# Designing a minibinder against a DUF523 domain-containing protein

The target is a DUF523 domain-containing protein from Eubacteriales.

Target sequence: MVIVSACLVGIKCRYNGKCTNIEYLQNLITTGEALPLCPEVLGGLPIPRPCCEIVNHANEKKVINTKNEDITSFFKEGATKTLQIAQIVNAKIAVLQSRSPSCGYLKIYDGSFSGNFVKGNGFTSQMLLENDIKIFTEQQLNEFKEYYNKK

Starting binder sequence: MSEFIEKLKEEFKKEFGENDQLYQDLKAIFKQLEKFENMSDEEIEKILLRFLRASKKGKNFVEKFEKQ

Predicted structure:
């Protein structure tokens, strides 16, 4: 079973209520090979919601939105629920939305709200990596396909 | 919402309770799935059943449920 970010398969769960529709991933859901999850919604965040980015405060990662609210607890809860479900279905791979504070992998927004990036992982991506789940983003779809089809 | 999904949720809640963790996960997954633009009720049903079958408790429940 593959975990996929729900916003990549037609679920309108991004902060602005939008989604992307990647046919290859949607077909995996149809065949029963993938399970769509939105960690931010699982953690209790509404749709729509203000933009947010990961910031570092006193050597601690936090998630701050454009209203200057600390919403870190929702991201931690979403990561925990995502891992719990992933373990129930024995998922070893996830294809996640790039750059987000929850699902970003290797590259995330830097907390300046200026469109700039830094190396790092979102809360869910980090949780899954620490539990031996391999991560791809929608920007690595070809790499995912090669890896998945060799298994 | 299909009658199958409603019955599945009702009978799971009746057997294990509102606060059962697997029931809460089932509800959370369904709540997201119903926002799929191009997913039929039958596809949603299959995903929910596959999720339940992944654990011993859920598998035993589904086997009883499908015999009715």

All structures and outcomes here are computed rather than measured, with each effect judged by comparing predicted interfaces.

Trial 1. The binder swap F36→I is predicted to impair binding severely. In the starting design, F36 sits in the loop after the binder's second helix and rests against target I11. With isoleucine there, the binder cannot be placed reliably on the target. Both side chains are hydrophobic, so the site probably needs the reach or flat face of the ring. The starting design remains the incumbent.

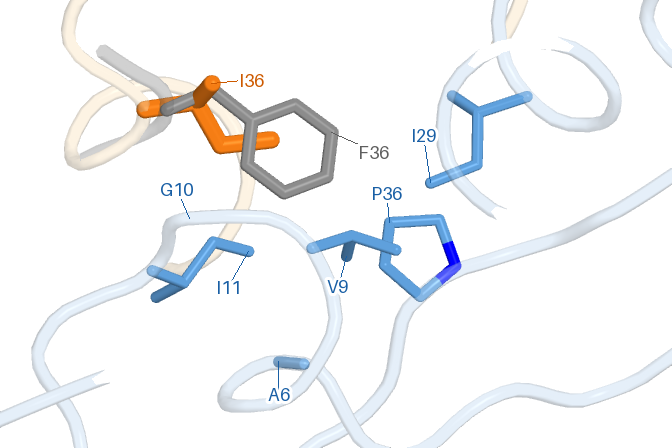
F36→I near target A6, G10, I11 and P36, with the old side chain gray, the new one orange and the target's residues blue. Only one of the repeated predictions is pictured each time, with dashes for its possible hydrogen bonds; a bond that most other predictions lack is treated as absent in the text.

Trial 2. The calculation strongly disfavors F36→L with R50→V, and the incumbent stays. Binder F36 again gives up its ring beside target I11, while R50, which lies against target G32 from the third helix, becomes short and branched. No dependable complex emerges. This fits a need for the ring, though either swap could be responsible.

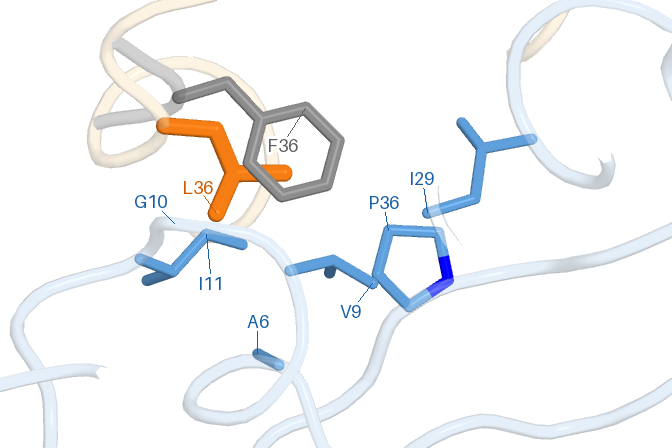
F36→L laid onto the earlier design's pose, near target A6, G10 and I11.

Trial 3. Together, Q21→H, L33→E, R50→F and A54→Y are predicted to weaken binding greatly and are dropped. In the binder's second helix, Q21 only grazes target Q84, and L33 has no consistent partner. In the third, R50 and A54 meet target G32 and V89. Rings at those last two positions might crowd the interface, but the variant's placement is too uncertain to tell.

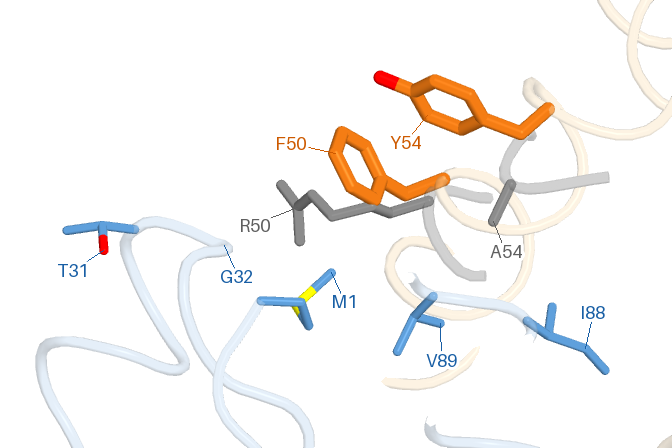
R50→F and A54→Y laid onto the earlier design's pose, near target G32, I88 and V89.

Trial 4. Q32→R, F36→E, E37→L and A54→V are heavily disfavored by the calculation, leaving the incumbent in place. Binder Q32, in the second helix, lies against target L37, C38 and L42 and hydrogen-bonds to the C38 backbone. Binder F36 and A54 touch target I11 and V89, while loop residue E37 makes no lasting contact. The variant finds no reliable position, plausibly because charges at 32 and 36 are costly to bury against nonpolar side chains.

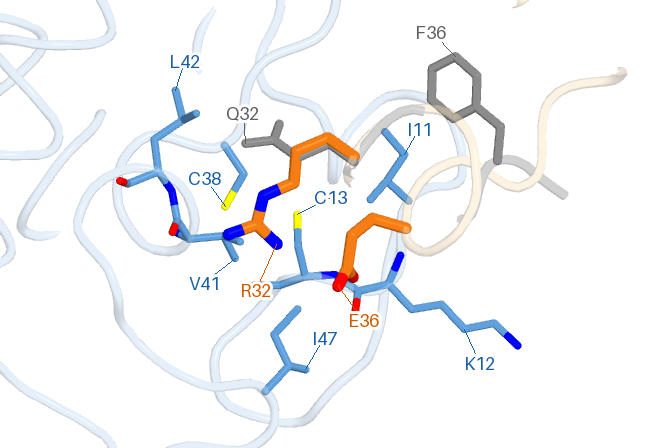
Q32→R and F36→E laid onto the earlier design's pose, near target I11, C38, V41 and L42.

Trial 5. A large predicted loss of binding follows E37→H, E43→L, R50→L and F51→E, so none is kept. Binder E37 and E43 have no regular partners, and R50 touches target G32. Binder F51, in the third helix, covers the hydrophobic patch of target I85, I88 and V89. Putting a carboxylate there is the likeliest chemical problem, although the modelled complex is too uncertain to confirm it.

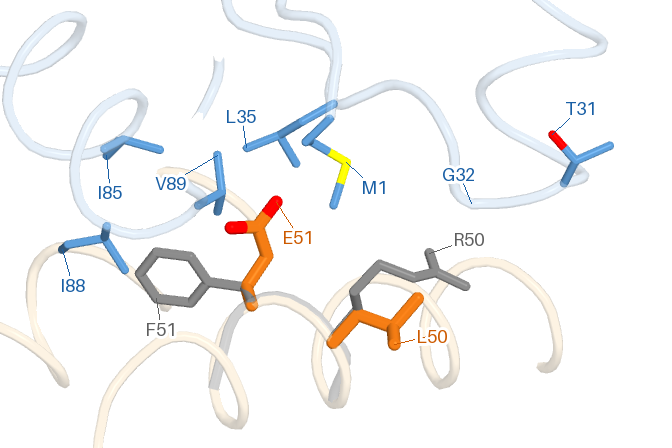
R50→L and F51→E laid onto the earlier design's pose, near target G32, I85, I88 and V89.

Trial 6. E37→M with E43→D is predicted to impair binding sharply, and the incumbent holds. Neither original binder residue, one in the loop and one early in the third helix, touches the target consistently. Yet the variant has no trustworthy placement, a result the contacts do not explain. Aspartate supports helices less well than glutamate, so an effect on the binder's own shape is one possibility.

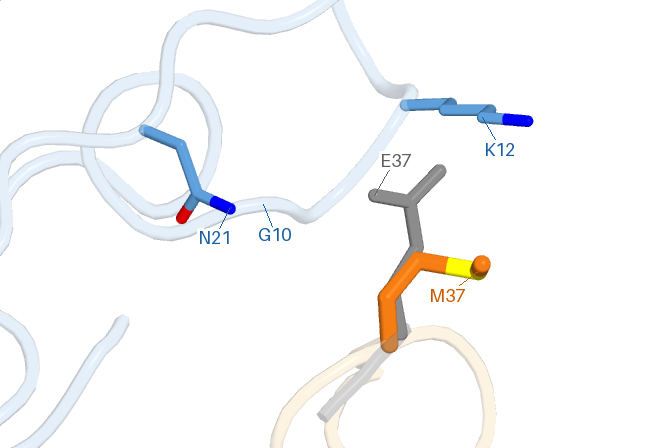
E37→M laid onto the earlier design's pose, near target G10, K12 and N21.

Trial 7. The calculation disfavors K35→D with R50→I, and both are discarded. Binder K35, at the end of the second helix, only brushes target I47, while binder R50 lies on target G32. Afterward, the binder's position is uncertain. Both swaps remove a long, positively charged side chain, so lost reach or altered charge could be at work.

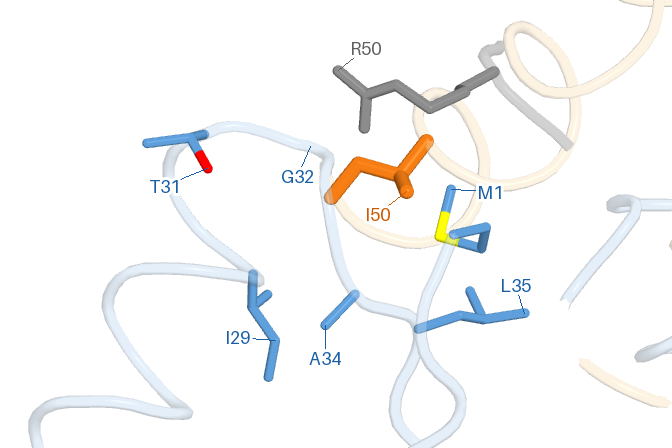
R50→I near target M1, I29, T31 and G32.

Trial 8. With D25→K, K35→R, F51→H and A54→R, predicted binding falls steeply, and the incumbent is unchanged. Binder K35 is marginal to the interface, but D25, in the second helix, joins F51 and A54 against the target helix bearing I85, I88 and V89. The variant brings two long charged side chains and a more polar ring to this greasy surface. That mismatch may be why no convincing complex forms.

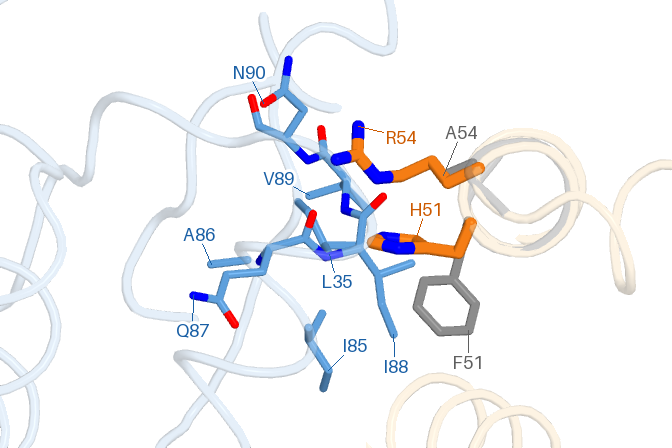
F51→H and A54→R laid onto the earlier design's pose, near target I85, I88 and V89.

Trial 9. D25→Y and A54→V are strongly disfavored by the calculation and set aside. The original binder residues rest on target I85 and V89, respectively, and their replacements leave the complex poorly defined. Adding hydrophobic bulk beside a hydrophobic patch sounds attractive, but it needs room, which one or both positions may lack.

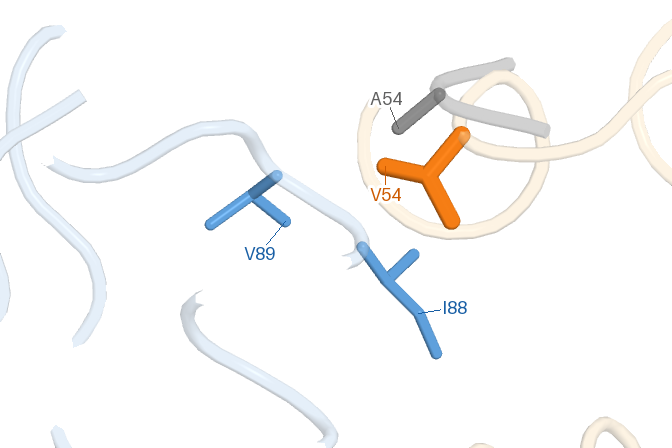
A54→V laid onto the earlier design's pose, near target I88 and V89.

Trial 10. D25→S is predicted to improve binding, and this variant becomes the incumbent. The aspartate pressed against target I85, whereas the serine only skims target Q84, I85 and I88. Less contact can be better when the contact is chemically poor. A small, neutral residue probably relieves the cost of holding a charge against isoleucine without adding bulk, a reading consistent with the earlier lysine and tyrosine variants.

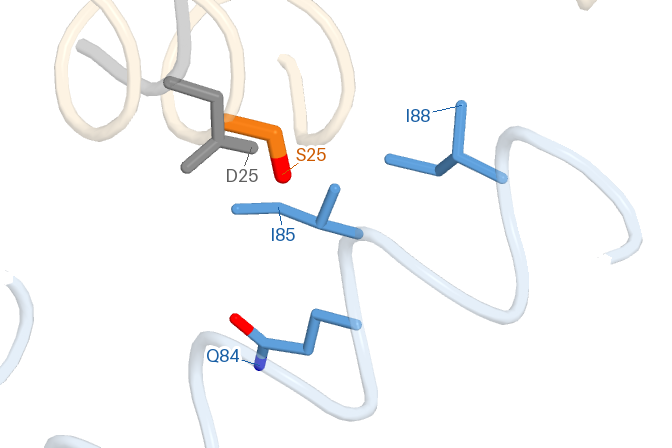
D25→S beside target Q84, I85 and I88.

Trial 11. A28→K, F36→L, I47→W and R50→K are predicted to impair binding greatly, so the incumbent stays. In that design, binder F36 nestles among target A6, I11, C13, C38, V41 and I47. Binder R50 touches target G32 and hydrogen-bonds to the backbone of target I29 and T30. Binder I47, in the third helix, meets target P36, and binder A28, in the second, grazes target L42 and K81. The variant cannot be positioned with confidence. Losing the ring is a likely contributor, and a lysine near target K81 may add repulsion.

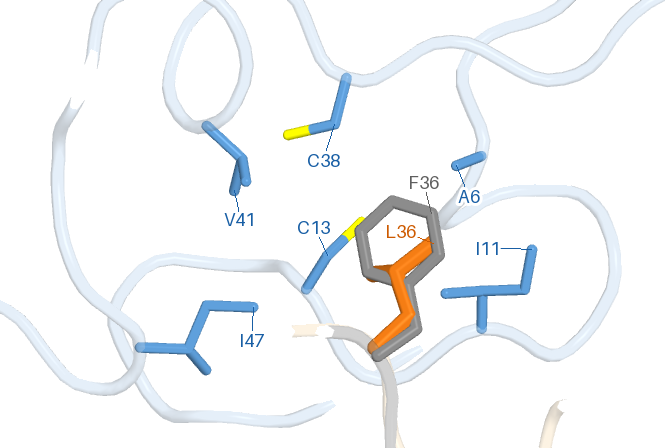
F36→L laid onto the earlier design's pose, among target A6, I11, C13, C38, V41 and I47.

Trial 12. The calculation weighs heavily against Q32→Y with F51→I, and neither is retained. Binder Q32 hydrogen-bonds to the backbone of target P36 and C38 while lying along L37, V41 and L42. Tyrosine is unlikely to reproduce that amide's geometry, and isoleucine may cover target I85, I88 and V89 less fully than binder F51 does. Either could account for the lack of a well-defined complex.

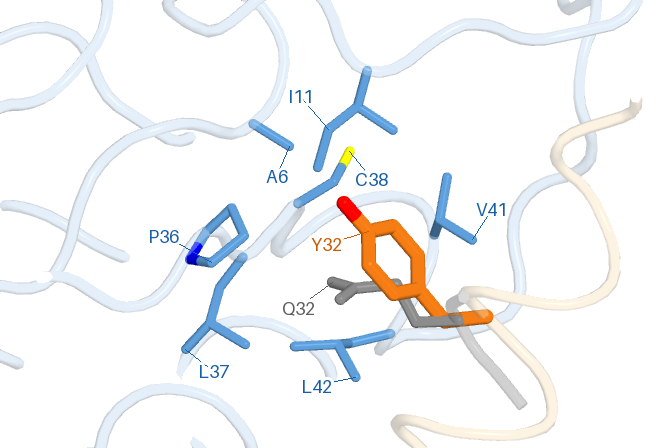
Q32→Y near target P36, L37, C38, V41 and L42.

Trial 13. I29→L with K64→R is predicted to improve binding, and both enter the incumbent. In the binder's second helix, I29 sat against target I85, whereas leucine lightly touches target L37, L42 and I85. Binder A28 also settles against target K81. Position 64, in the fourth helix, has no stable contact before or after. Leucine's different branching may let the helix seat better, but its contribution is not isolated.

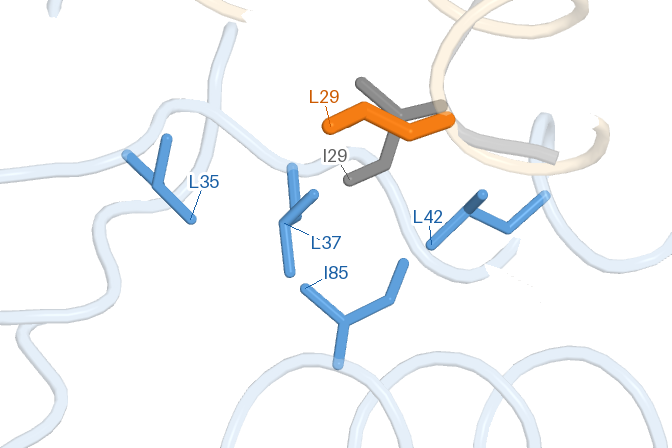
I29→L among target L35, L37, L42 and I85.

Trial 14. Q32→I with F36→L brings a large predicted drop in binding, and the incumbent stands. Isoleucine could suit target L37, V41 and L42, but its side chain cannot make the hydrogen bonds that binder Q32 offers the backbone of target P36 and C38. Leucine, meanwhile, removes the ring from the pocket around target I11. The binder's placement becomes unreliable, as in each earlier variant with leucine at 36.

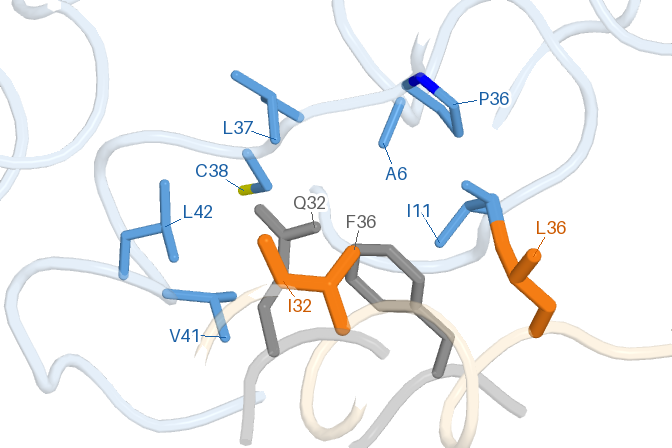
Q32→I and F36→L near target A6, I11, P36, C38 and V41.

Trial 15. A28→D and E37→P are favored by the calculation and carried into the incumbent. Binder A28 already touched target K81, and aspartate keeps that contact while adding a salt bridge. Unlike the aspartate removed from position 25, this one has a positive partner. In the binder's loop, proline rests against target K12, where glutamate had no steady contact, and may also stiffen the backbone next to binder F36. Either swap, or both, could supply the gain.

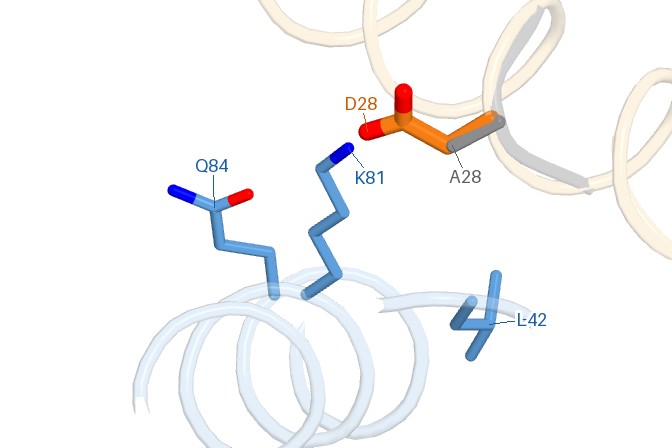
A28→D near target L42, K81 and Q84.

Trial 16. The combination K9→L, K13→R, L33→Y and I47→N is predicted to improve binding and becomes the incumbent. Binder positions 9 and 13, in the first helix, stay out of regular contact. Where binder L33 had no consistent partner, tyrosine lies against target P36 and hydrogen-bonds to its backbone, while binder Q32 loses its bond to that residue. Binder N47 touches target P36 as isoleucine did. Elsewhere, binder L29 now packs against target L35 and I85, and binder N38 bonds to the backbone of target G10. The tyrosine is an appealing explanation, but the credit belongs to the set.

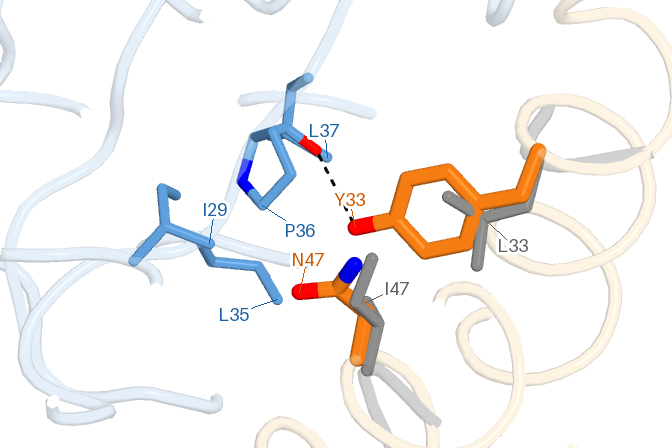
I47→N and L33→Y near target I29, L35, P36 and L37.

Trial 17. F36→Q with F51→L is predicted to impair binding substantially, and the incumbent is kept. Binder F36 reached target A6, I11, C13, C38, V41 and I47, but glutamine retains only I11. Binder F51 spanned target I85, I88 and V89, but leucine retains only I88. Binder N47 gains a contact with target L35, evidently too little to compensate. Both hydrophobic sites lose coverage, suggesting that the rings fill them better.

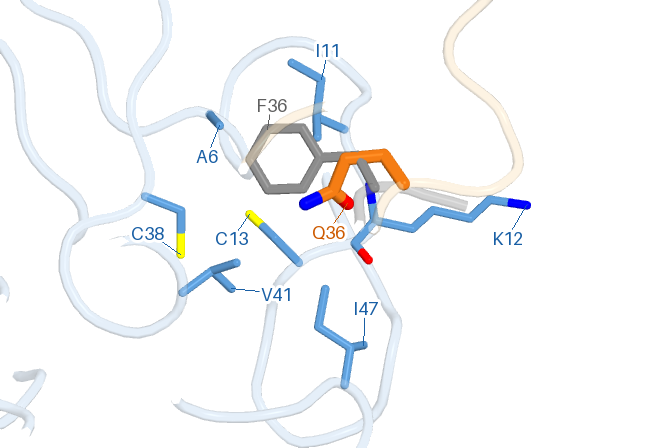
F36→Q among target A6, I11, C13, C38, V41 and I47.

The best design overall comes from trial 16. It carries K9→L, K13→R, D25→S, A28→D, I29→L, L33→Y, E37→P, I47→N and K64→R. Its interface is modelled with confidence, and it is predicted to bind far better than the starting design.

Final binder sequence: MSEFIEKLLEEFRKEFGENDQLYQSLKDLFKQYEKFPNMSDEEIEKNLLRFLRASKKGKNFVERFEKQ

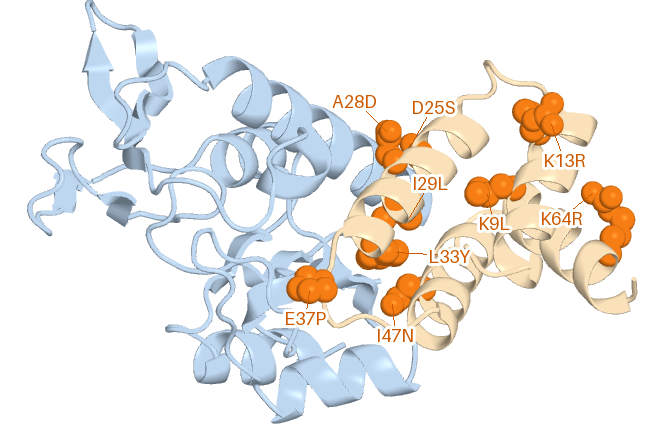
The whole final complex, with the target pale blue, the binder pale orange and the side chains that differ from the start as orange spheres.

Against this target, the predictions favor two aromatic anchors. Binder F36 fills the pocket formed by target A6, I11, C13, C38, V41 and I47. Binder F51 covers target I85, I88 and V89, flanked by binder L22, L29 and a small A54. The evidence is firmest at 36, where even a lone swap to isoleucine is strongly disfavored.

The favored polar side chains have specific partners. Binder Q32, Y33, N38 and R50 hydrogen-bond to the target backbone at C38, P36, G10 and K12, and I29, respectively. Binder D28 pairs with target K81, and a proline at binder 37 rests on target K12. At binder 25, beside target I85, the calculation prefers small, neutral serine to aspartate.

The predictions argue against removing either ring, replacing binder Q32 or R50, enlarging binder A54, or placing unpaired charges on the hydrophobic patches. Most of those warnings come from combined swaps, so they are less certain for any single position.